The binder covered a stretch of β-strands, their neighbouring loops and one side of a helix on the target, a HicB-like antitoxin domain-containing protein. This surface combined acidic side chains with exposed aromatic and aliphatic ones. All structures and binding effects described here were computed, not measured.

Target sequence: MFYTVILEPDEDGVWVAECLELLGCFSQGKTQEEALNNIKDAIKLYLEVKQELNMHSQRKVCQVEVA

Starting antibody Fv: VH: QVQLQQPGAEVVKPGASVRLSCKASGYTDTDDIMNWVKQRPGQGLEWIGNIDPEDGDTNHNEKFKSKATLTADTSSSTAYMQLSSLTSDDSAVYYCARSKRNSPYLKYWGQGTTLTVSS VL: DVQMTQSPASLSVSVGETVTITCRASENIIGNLAWYQQKQGKSPQLLVYAADTLKAGVPSRFSGSGSGTQYSLKINSLQSEDFGSYYCQHGLFFRTTFGSGTKLEIK

In silico complex, binder last:
């Protein structure tokens, strides 16, 4: 199973990873590799404890195929 | 450098509503999130909720979901929290604090508004 | 939801001593933990985030550590300006919880 992750450094040089398909699922690391490893753990935990939040259930992440 | 400006004090009657404000000044990122935190005298910090000013999305601590209504006005860089049906338990200092959308950490804090609910 | 157990509730210590404050989460929080300092009559200020990253400008005598469910803030060689209250905080999946706080007082 694959998930889309955005990486961005903060002002202190800490890498922040955000999973686009899972609202509020993010992690940090001192390196890009560490942040990517941590987001895997965050995604696993998210899927185990996932509950719909009223406000965030209005957001949809969609994938479309372009022919 | 971001500064968050809050009124110093508010005095209100039990049963009333109040709207507390938090104005951001200085340069801010468009992906910043405004958070609200309660602190009763001599007590610890309680997170109330947050709002993304860009799209109006909110998240609440369930304890405060019916008590607090969060709004924002991006044109004035001001966030608001309305507290309803006030009781003495609502007497506290209320802070606003900023975080990034992808981070829970509250890096910038207002000075706090002291709310007194008094007969 | 995640419960945060912070200890001790208070400490009486002298300038120059080393202090350790702990925060235990009821479930794995994957290093999503911050520490805040609040001086009397002031708003809280971020000291450490992402478990062990010092915010810019924070003195190096402060350090954070931990993983999983257990985290610590250490203050080496305590200074007079370090007295006040300390709070841990986690945030994950739109859930945010503060610890109950630790009051650090002059002995």
């Amino acid at each position: 199973m694959f998930y889309t992750v955005i990486l961005e450094p903060d002002e202190d040089g800490v890498w922040v990873a955000e999973c686009l398909e899972l609202l509020g699922c993010f992690s940090q690391g001192k390196t890009q590799e560490e942040a990517l490893n941590n987001i895997k753990d965050a995604i696993k935990l998210y899927l185990e404890v996932k509950q719909e939040l009223n406000m965030h259930s209005q957001r949809k992440v969609c994938q479309v195929e372009v022919a | 450098q971001v500064q968050l400006q809050q009124p110093g004090a508010e005095v209100v009657k039990p049963g009333a509503s109040v709207r507390l404000s938090c104005k951001a000044s200085g340069y801010t990122d468009t992906d910043d999130i405004m958070n609200w935190v309660k602190q009763r005298p001599g007590q610890g910090l309680e997170w109330i909720g947050n709002i993304d000013p860009e799209d109006g999305d909110t998240n609440h601590n369930e304890k405060f979901k019916s008590k607090a209504t969060l709004t924002a006005d991006t044109s004035s860089s001001t966030a608001y929290m309305q507290l309803s049906s006030l009781t003495s338990d609502d007497s506290a200092v209320y802070y606003c604090a900023r975080s990034k959308r992808n981070s829970p950490y509250l890096k910038y804090w207002g000075q706090g508004t002291t709310l007194t609910v008094s007969s | 939801d995640v419960q945060m157990t912070q200890s001790p509730a208070s400490l009486s210590v002298s300038v120059g001593e080393t202090v350790t404050i702990t925060c235990r989460a009821s479930e794995n929080i994957i290093g999503n933990l911050a520490w805040y300092q609040q001086k009397q009559g002031k708003s809280p200020q971020l000291l450490v985030y992402a478990a062990d990253t010092l915010k810019a400008g924070v003195p190096s005598r402060f350090s954070g550590s931990g993983s999983g469910t257990q985290y610590s803030l250490k203050i080496n060689s305590l200074q007079s300006e370090d007295f006040g209250s300390y709070y841990c905080q986690h945030g994950l999946f739109f859930r945010t919880t503060f610890g109950s706080g630790t009051k650090l007082e002059i002995k």

Numbering runs sequentially along each chain, not by an antibody scheme. Each trial was made from the best design so far, called the parent, and its substitutions were kept only where stated.

## Trial 1: Heavy-chain R101

Following heavy-chain R101->D in CDR-H3, the target was predicted to be bound about as well as by the parent. The arginine had made no stable contact, and the aspartate lay near the like-charged target E8. Any repulsion may have been offset by new packing elsewhere against target F26.

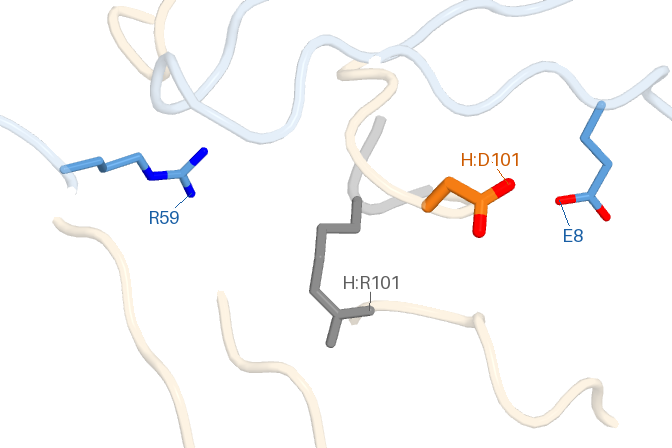
Heavy-chain R101->D, with the old side chain gray, the new one orange, and target E8 and R59 blue. Each close-up shows one of several predicted models, with close polar atoms joined by dashes; the description keeps to bonds found in a majority of the models.

## Trial 2: Heavy-chain D57

The modelled interaction was essentially unaffected by heavy-chain D57->E in CDR-H2. A salt bridge with target R59 gave way to a hydrogen bond to its backbone and packing against target Q58 and R59, apparently an even exchange.

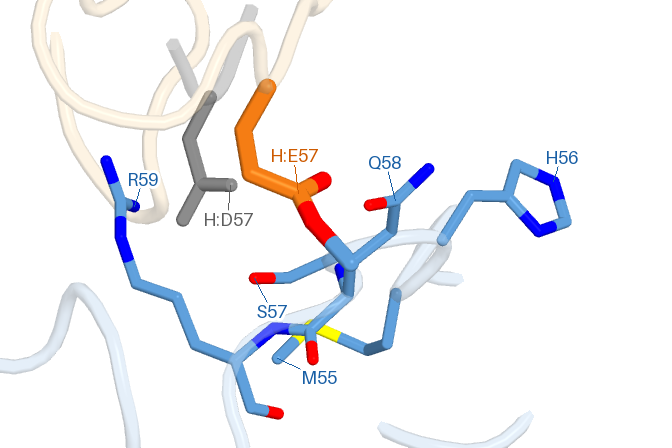
Heavy-chain D57->E with target residues M55 through R59.

## Trial 3: Light-chain N28

With light-chain N28->W in CDR-L1, the binder was expected to bind about as strongly as before. The asparagine had only grazed target L45, and the tryptophan found no lasting partner, so its large ring seemed to go unused.

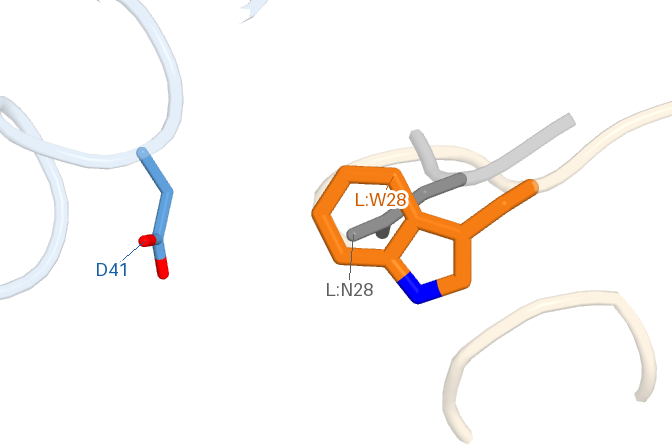
Light-chain N28->W with target D41.

## Trial 4: CDR-H2 and the light-chain framework

The variant carrying heavy-chain D57->E and N59->T with light-chain Y49->H roughly tied the parent on predicted affinity. The framework tyrosine had hydrogen-bonded to target D10 and D12 and rested against both and target V14. The variant could not be placed reliably, so the tie was weak evidence that histidine could do the same job.

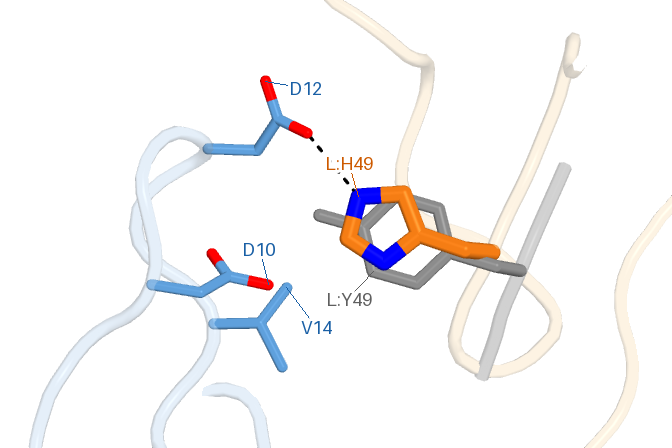
Light-chain Y49->H with target D10, D12 and V14.

## Trial 5: Light-chain Y49

Following light-chain Y49->D, the target was predicted to be bound worse than by the parent. No dependable pose emerged. Aspartate probably sacrificed the ring's packing while bringing negative charge toward target D10 and D12, whereas histidine had retained a ring and added no such charge.

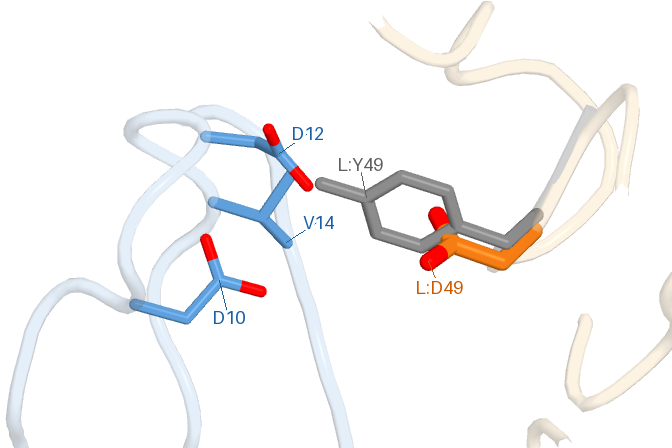
Light-chain Y49->D with target D10, D12 and V14.

## Trial 6: Light-chain T53

The computed interaction was little changed by light-chain T53->Y in CDR-L2. Threonine had touched target V14 and hydrogen-bonded to target K30. Tyrosine bonded to that lysine's backbone and spread across target V14, G29 and K30. Losses elsewhere may have cancelled the gain, including the salt bridge from light-chain D52 to target K30 and contacts with target Q28.

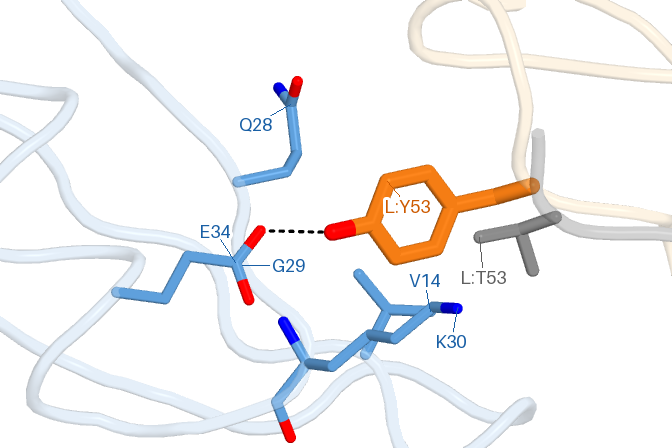
Light-chain T53->Y with target V14, Q28, G29 and K30.

## Trial 7: CDR-H2 and CDR-L2

After heavy-chain T58->I with light-chain D52->L and T53->L, the binder was predicted to bind more weakly. Its placement was uncertain. Leucines could not supply the salt bridge and hydrogen bond that the light-chain pair had offered target K30, a plausible cost, although no substitution was tested alone.

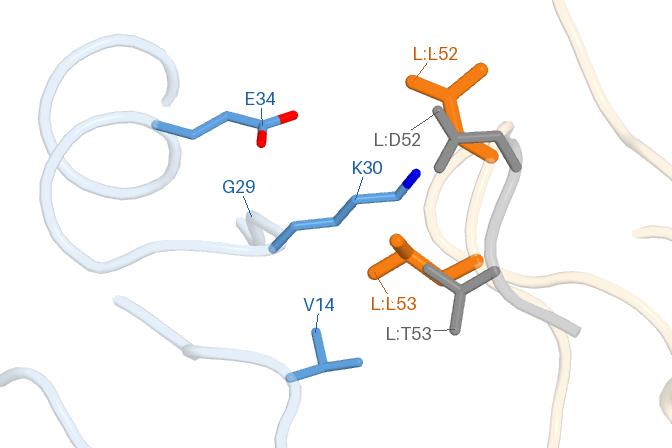
Light-chain D52->L and T53->L with target V14, G29, K30 and E34.

## Trial 8: Heavy-chain S103

Against the parent, the heavy-chain S103->Q variant won on predicted affinity by a wide margin. This CDR-H3 serine had scarcely reached target F26. Glutamine hydrogen-bonded to target D10 and lay against target V16, suggesting that its extra length delivered a polar group to a useful partner. The substitution was carried forward.

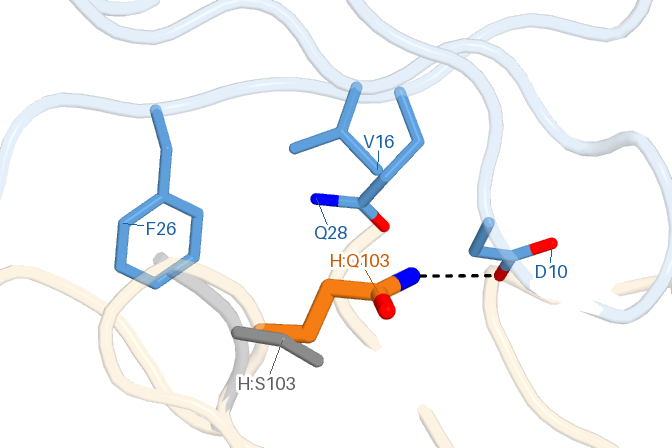
Heavy-chain S103->Q with target D10, V16, F26 and Q28.

## Trial 9: CDR-H2, CDR-H3 and CDR-L3

Following heavy-chain D57->N and P104->D with light-chain F94->L, the target was predicted to be bound better than by the parent. Heavy-chain D104 kept proline's contact with target F26 and added a hydrogen bond to target Q28. Light-chain L94 covered target L23 and G24 as phenylalanine had, and light-chain K55 gained a salt bridge with target D12.

In exchange, heavy-chain position 57 lost its salt bridge and heavy-chain Q103 its recent contacts. All three substitutions were kept, with the credit unresolved.

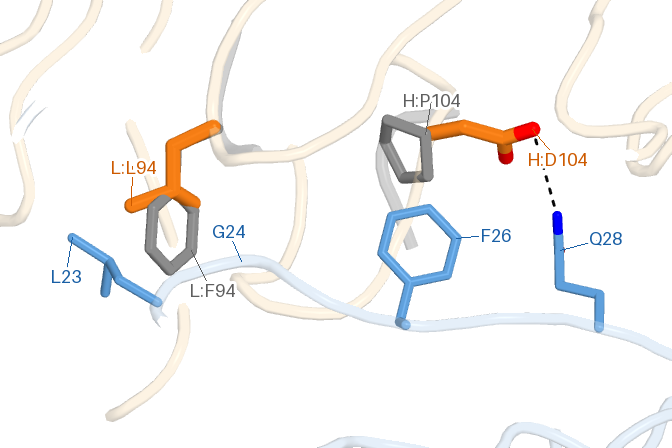
Light-chain F94->L and heavy-chain P104->D with target L23, G24, F26 and Q28.

## Trial 10: Heavy-chain R101, Q103 and Y105

With heavy-chain R101->V, Q103->T and Y105->W, the modelled interaction suffered badly. These residues had made little direct contact in the parent, and the variant had no trustworthy pose, so the contacts did not explain the loss.

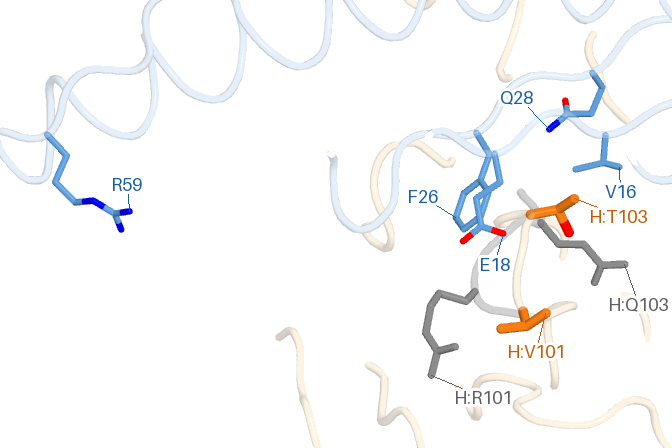
Heavy-chain R101->V and Q103->T with target V16, E18, F26, Q28 and R59.

## Trial 11: CDR-H3, CDR-L2 and CDR-L3

After heavy-chain Y105->M with light-chain K55->W and L92->K, the binder was expected to bind far more weakly. Light-chain K55 had formed salt bridges with target E11 and D12, and light-chain L92 had leaned on target F26. Removing charge from an acidic patch and adding it beside an aromatic one could both have hurt, but no reliable pose was available to check.

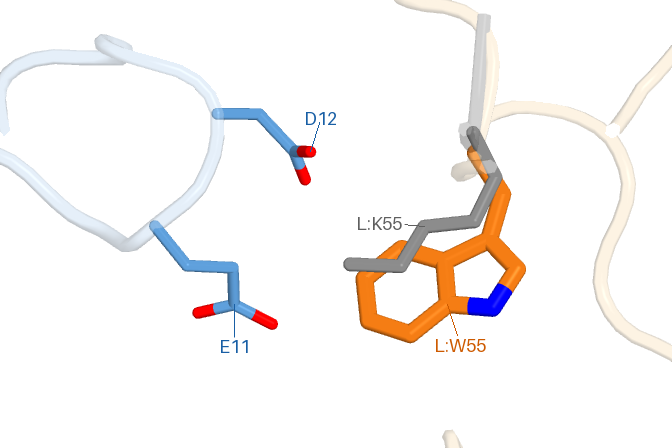
Light-chain K55->W, laid onto the parent's pose, with target E11 and D12.

## Trial 12: Light-chain L94

The light-chain L94->I variant lost heavily to the parent on predicted affinity. Leucine had fitted against target L23 and G24, while isoleucine held no steady contact, and packing elsewhere on target E18 and F26 was lost. Since phenylalanine had also fitted here, branching next to the backbone was a likelier problem than hydrophobicity.

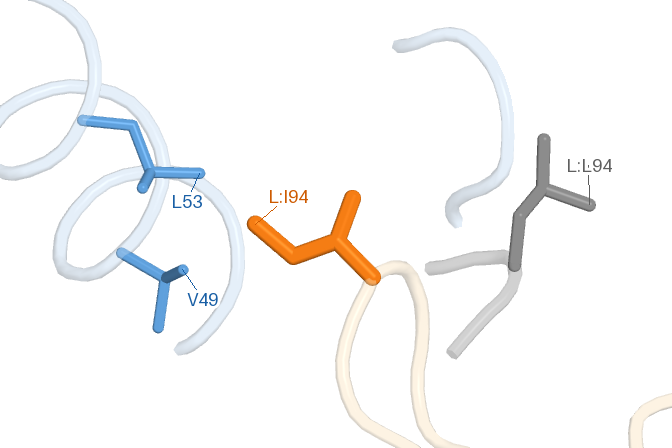
Light-chain L94->I, with the parent laid onto the variant's pose and target V49 and L53 drawn.

## Trial 13: Light-chain F93

Following light-chain F93->V in CDR-L3, the target was predicted to be bound far worse than by the parent. Phenylalanine had nestled among target C25, L45, Y46 and L53, its backbone hydrogen-bonded to that of target G24. Valine was probably too short to span this hydrophobic patch, though the variant's pose remained unresolved.

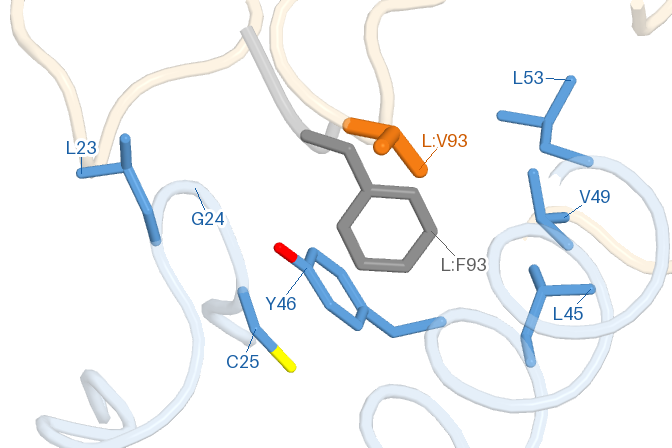
Light-chain F93->V with target G24, C25, L45, Y46 and L53.

## Trial 14: Light-chain A56

With light-chain A56->S in CDR-L2, the computed interaction benefited. Both side chains merely brushed target D12, so local contacts did not explain the gain. Farther away, heavy-chain Q103 gained hydrogen bonds to target D10 and Q28, while heavy-chain D104 lost its bond to the latter. The serine joined the parent.

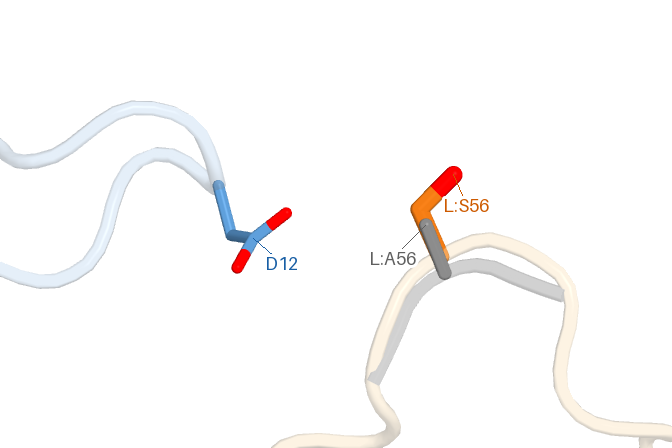
Light-chain A56->S with target D12.

## Trial 15: CDR-H3 and CDR-L2

After heavy-chain R101->S and N102->Y with light-chain T53->E, the binder was predicted to bind much more weakly. The tyrosine kept asparagine's packing against target V16 and E18 and added target F26, and the glutamate formed a salt bridge with target K30. However, heavy-chain Q103 lost its hydrogen bonds to target D10 and Q28, which may have outweighed those additions.

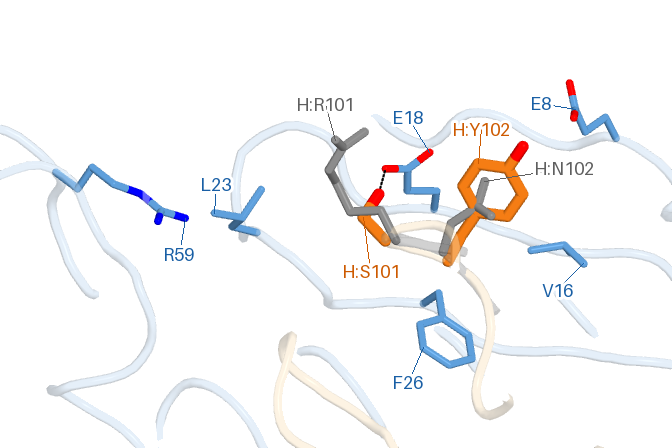
Heavy-chain N102->Y and R101->S with target E8, V16, E18 and F26.

## Trial 16: CDR-H1 and CDR-H3

The variant with heavy-chain I33->L, K100->R and Y105->A beat the parent on predicted affinity. Where lysine had lacked a steady partner, arginine formed a salt bridge with target E8 and lay against target D10, suiting this acidic edge. Neither the leucine nor the alanine made lasting contact. Heavy-chain K107 gained a salt bridge with target D10, and heavy-chain D104 regained its bond to target Q28. Removing the tyrosine might also have made room, so no single substitution could be credited. All three were kept.

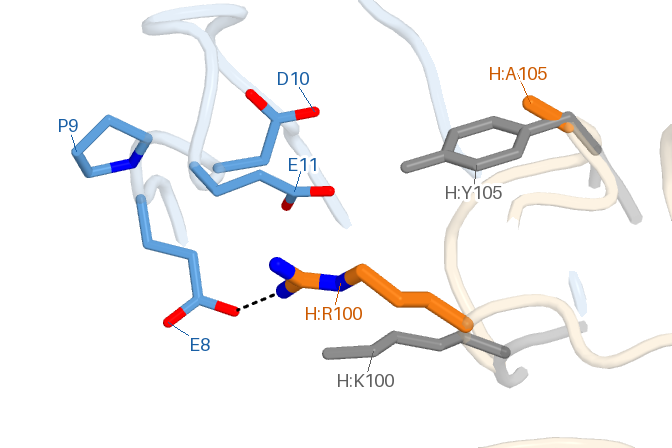
Heavy-chain K100->R and Y105->A with target E8, P9, D10 and E11.

## Trial 17: Heavy-chain D104

Following heavy-chain D104->V, the target was expected to be bound far worse than by the parent. Valine still touched target F26 but could not hydrogen-bond to target Q28, and neighbouring contacts shifted. Proline had also lacked that bond in earlier parents, so altered loop shape may have added to the cost.

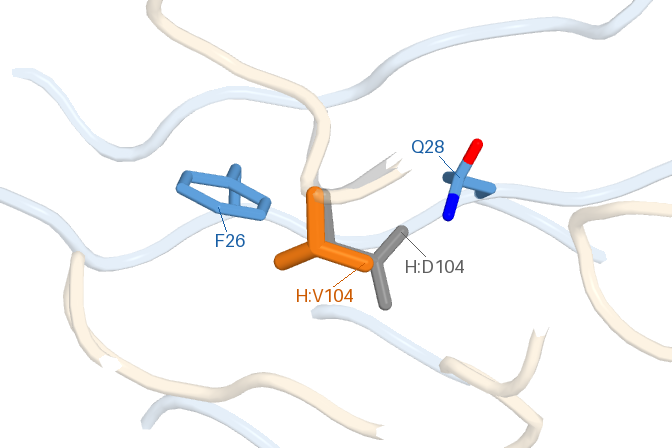
Heavy-chain D104->V with target F26 and Q28.

## Trial 18: CDR-H3, CDR-L1 and CDR-L3

With heavy-chain D104->T and light-chain N32->I and G91->I, the modelled interaction suffered severely. Threonine kept the hydrogen bond to target Q28 but left target F26. Light-chain position 32 and heavy-chain Q103 both lost their bonds to target Q28, and light-chain I91 found no partner. Disruption of this polar network was a plausible cause.

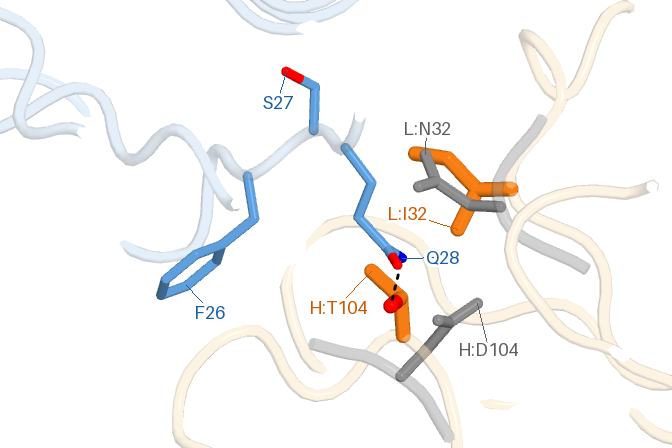
Heavy-chain D104->T and light-chain N32->I with target F26, S27 and Q28.

## What the target wanted

The best design came from trial 16 and was predicted to bind far better than the start, with a confidently modelled interface. It carried heavy-chain I33->L, D57->N, K100->R, S103->Q, P104->D and Y105->A, and light-chain A56->S and F94->L.

Final sequence: VH: QVQLQQPGAEVVKPGASVRLSCKASGYTDTDDLMNWVKQRPGQGLEWIGNIDPEDGNTNHNEKFKSKATLTADTSSSTAYMQLSSLTSDDSAVYYCARSRRNQDALKYWGQGTTLTVSS VL: DVQMTQSPASLSVSVGETVTITCRASENIIGNLAWYQQKQGKSPQLLVYAADTLKSGVPSRFSGSGSGTQYSLKINSLQSEDFGSYYCQHGLFLRTTFGSGTKLEIK

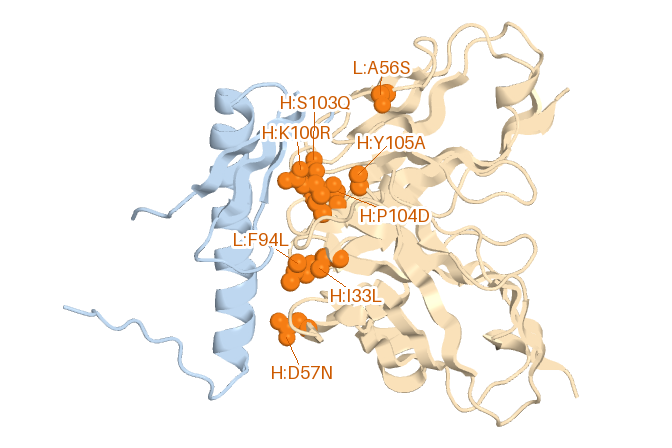
The final complex, with the target pale blue, the binder pale orange and the side chains that differ from the start as orange spheres.

Along the target's acidic stretch from E8 to D12, the predictions favored positive charges and hydrogen-bond donors: heavy-chain R100, Q103 and K107, and light-chain Y49 and K55. Around target Q28 they favored polar partners, namely heavy-chain Q103 and D104 and light-chain N32, with light-chain D52 pairing with target K30 nearby. On the hydrophobic side they favored an aromatic ring at light-chain 93 and leucines at light-chain 92 and 94, while light-chain I30 covered the helix.

The predictions argued against aspartate at light-chain 49, valine at light-chain 93 or heavy-chain 104, and isoleucine at light-chain 94. More tentatively, they discouraged replacing charged partners with hydrophobic residues, or adding new contacts at the expense of the hydrogen bonds around target Q28.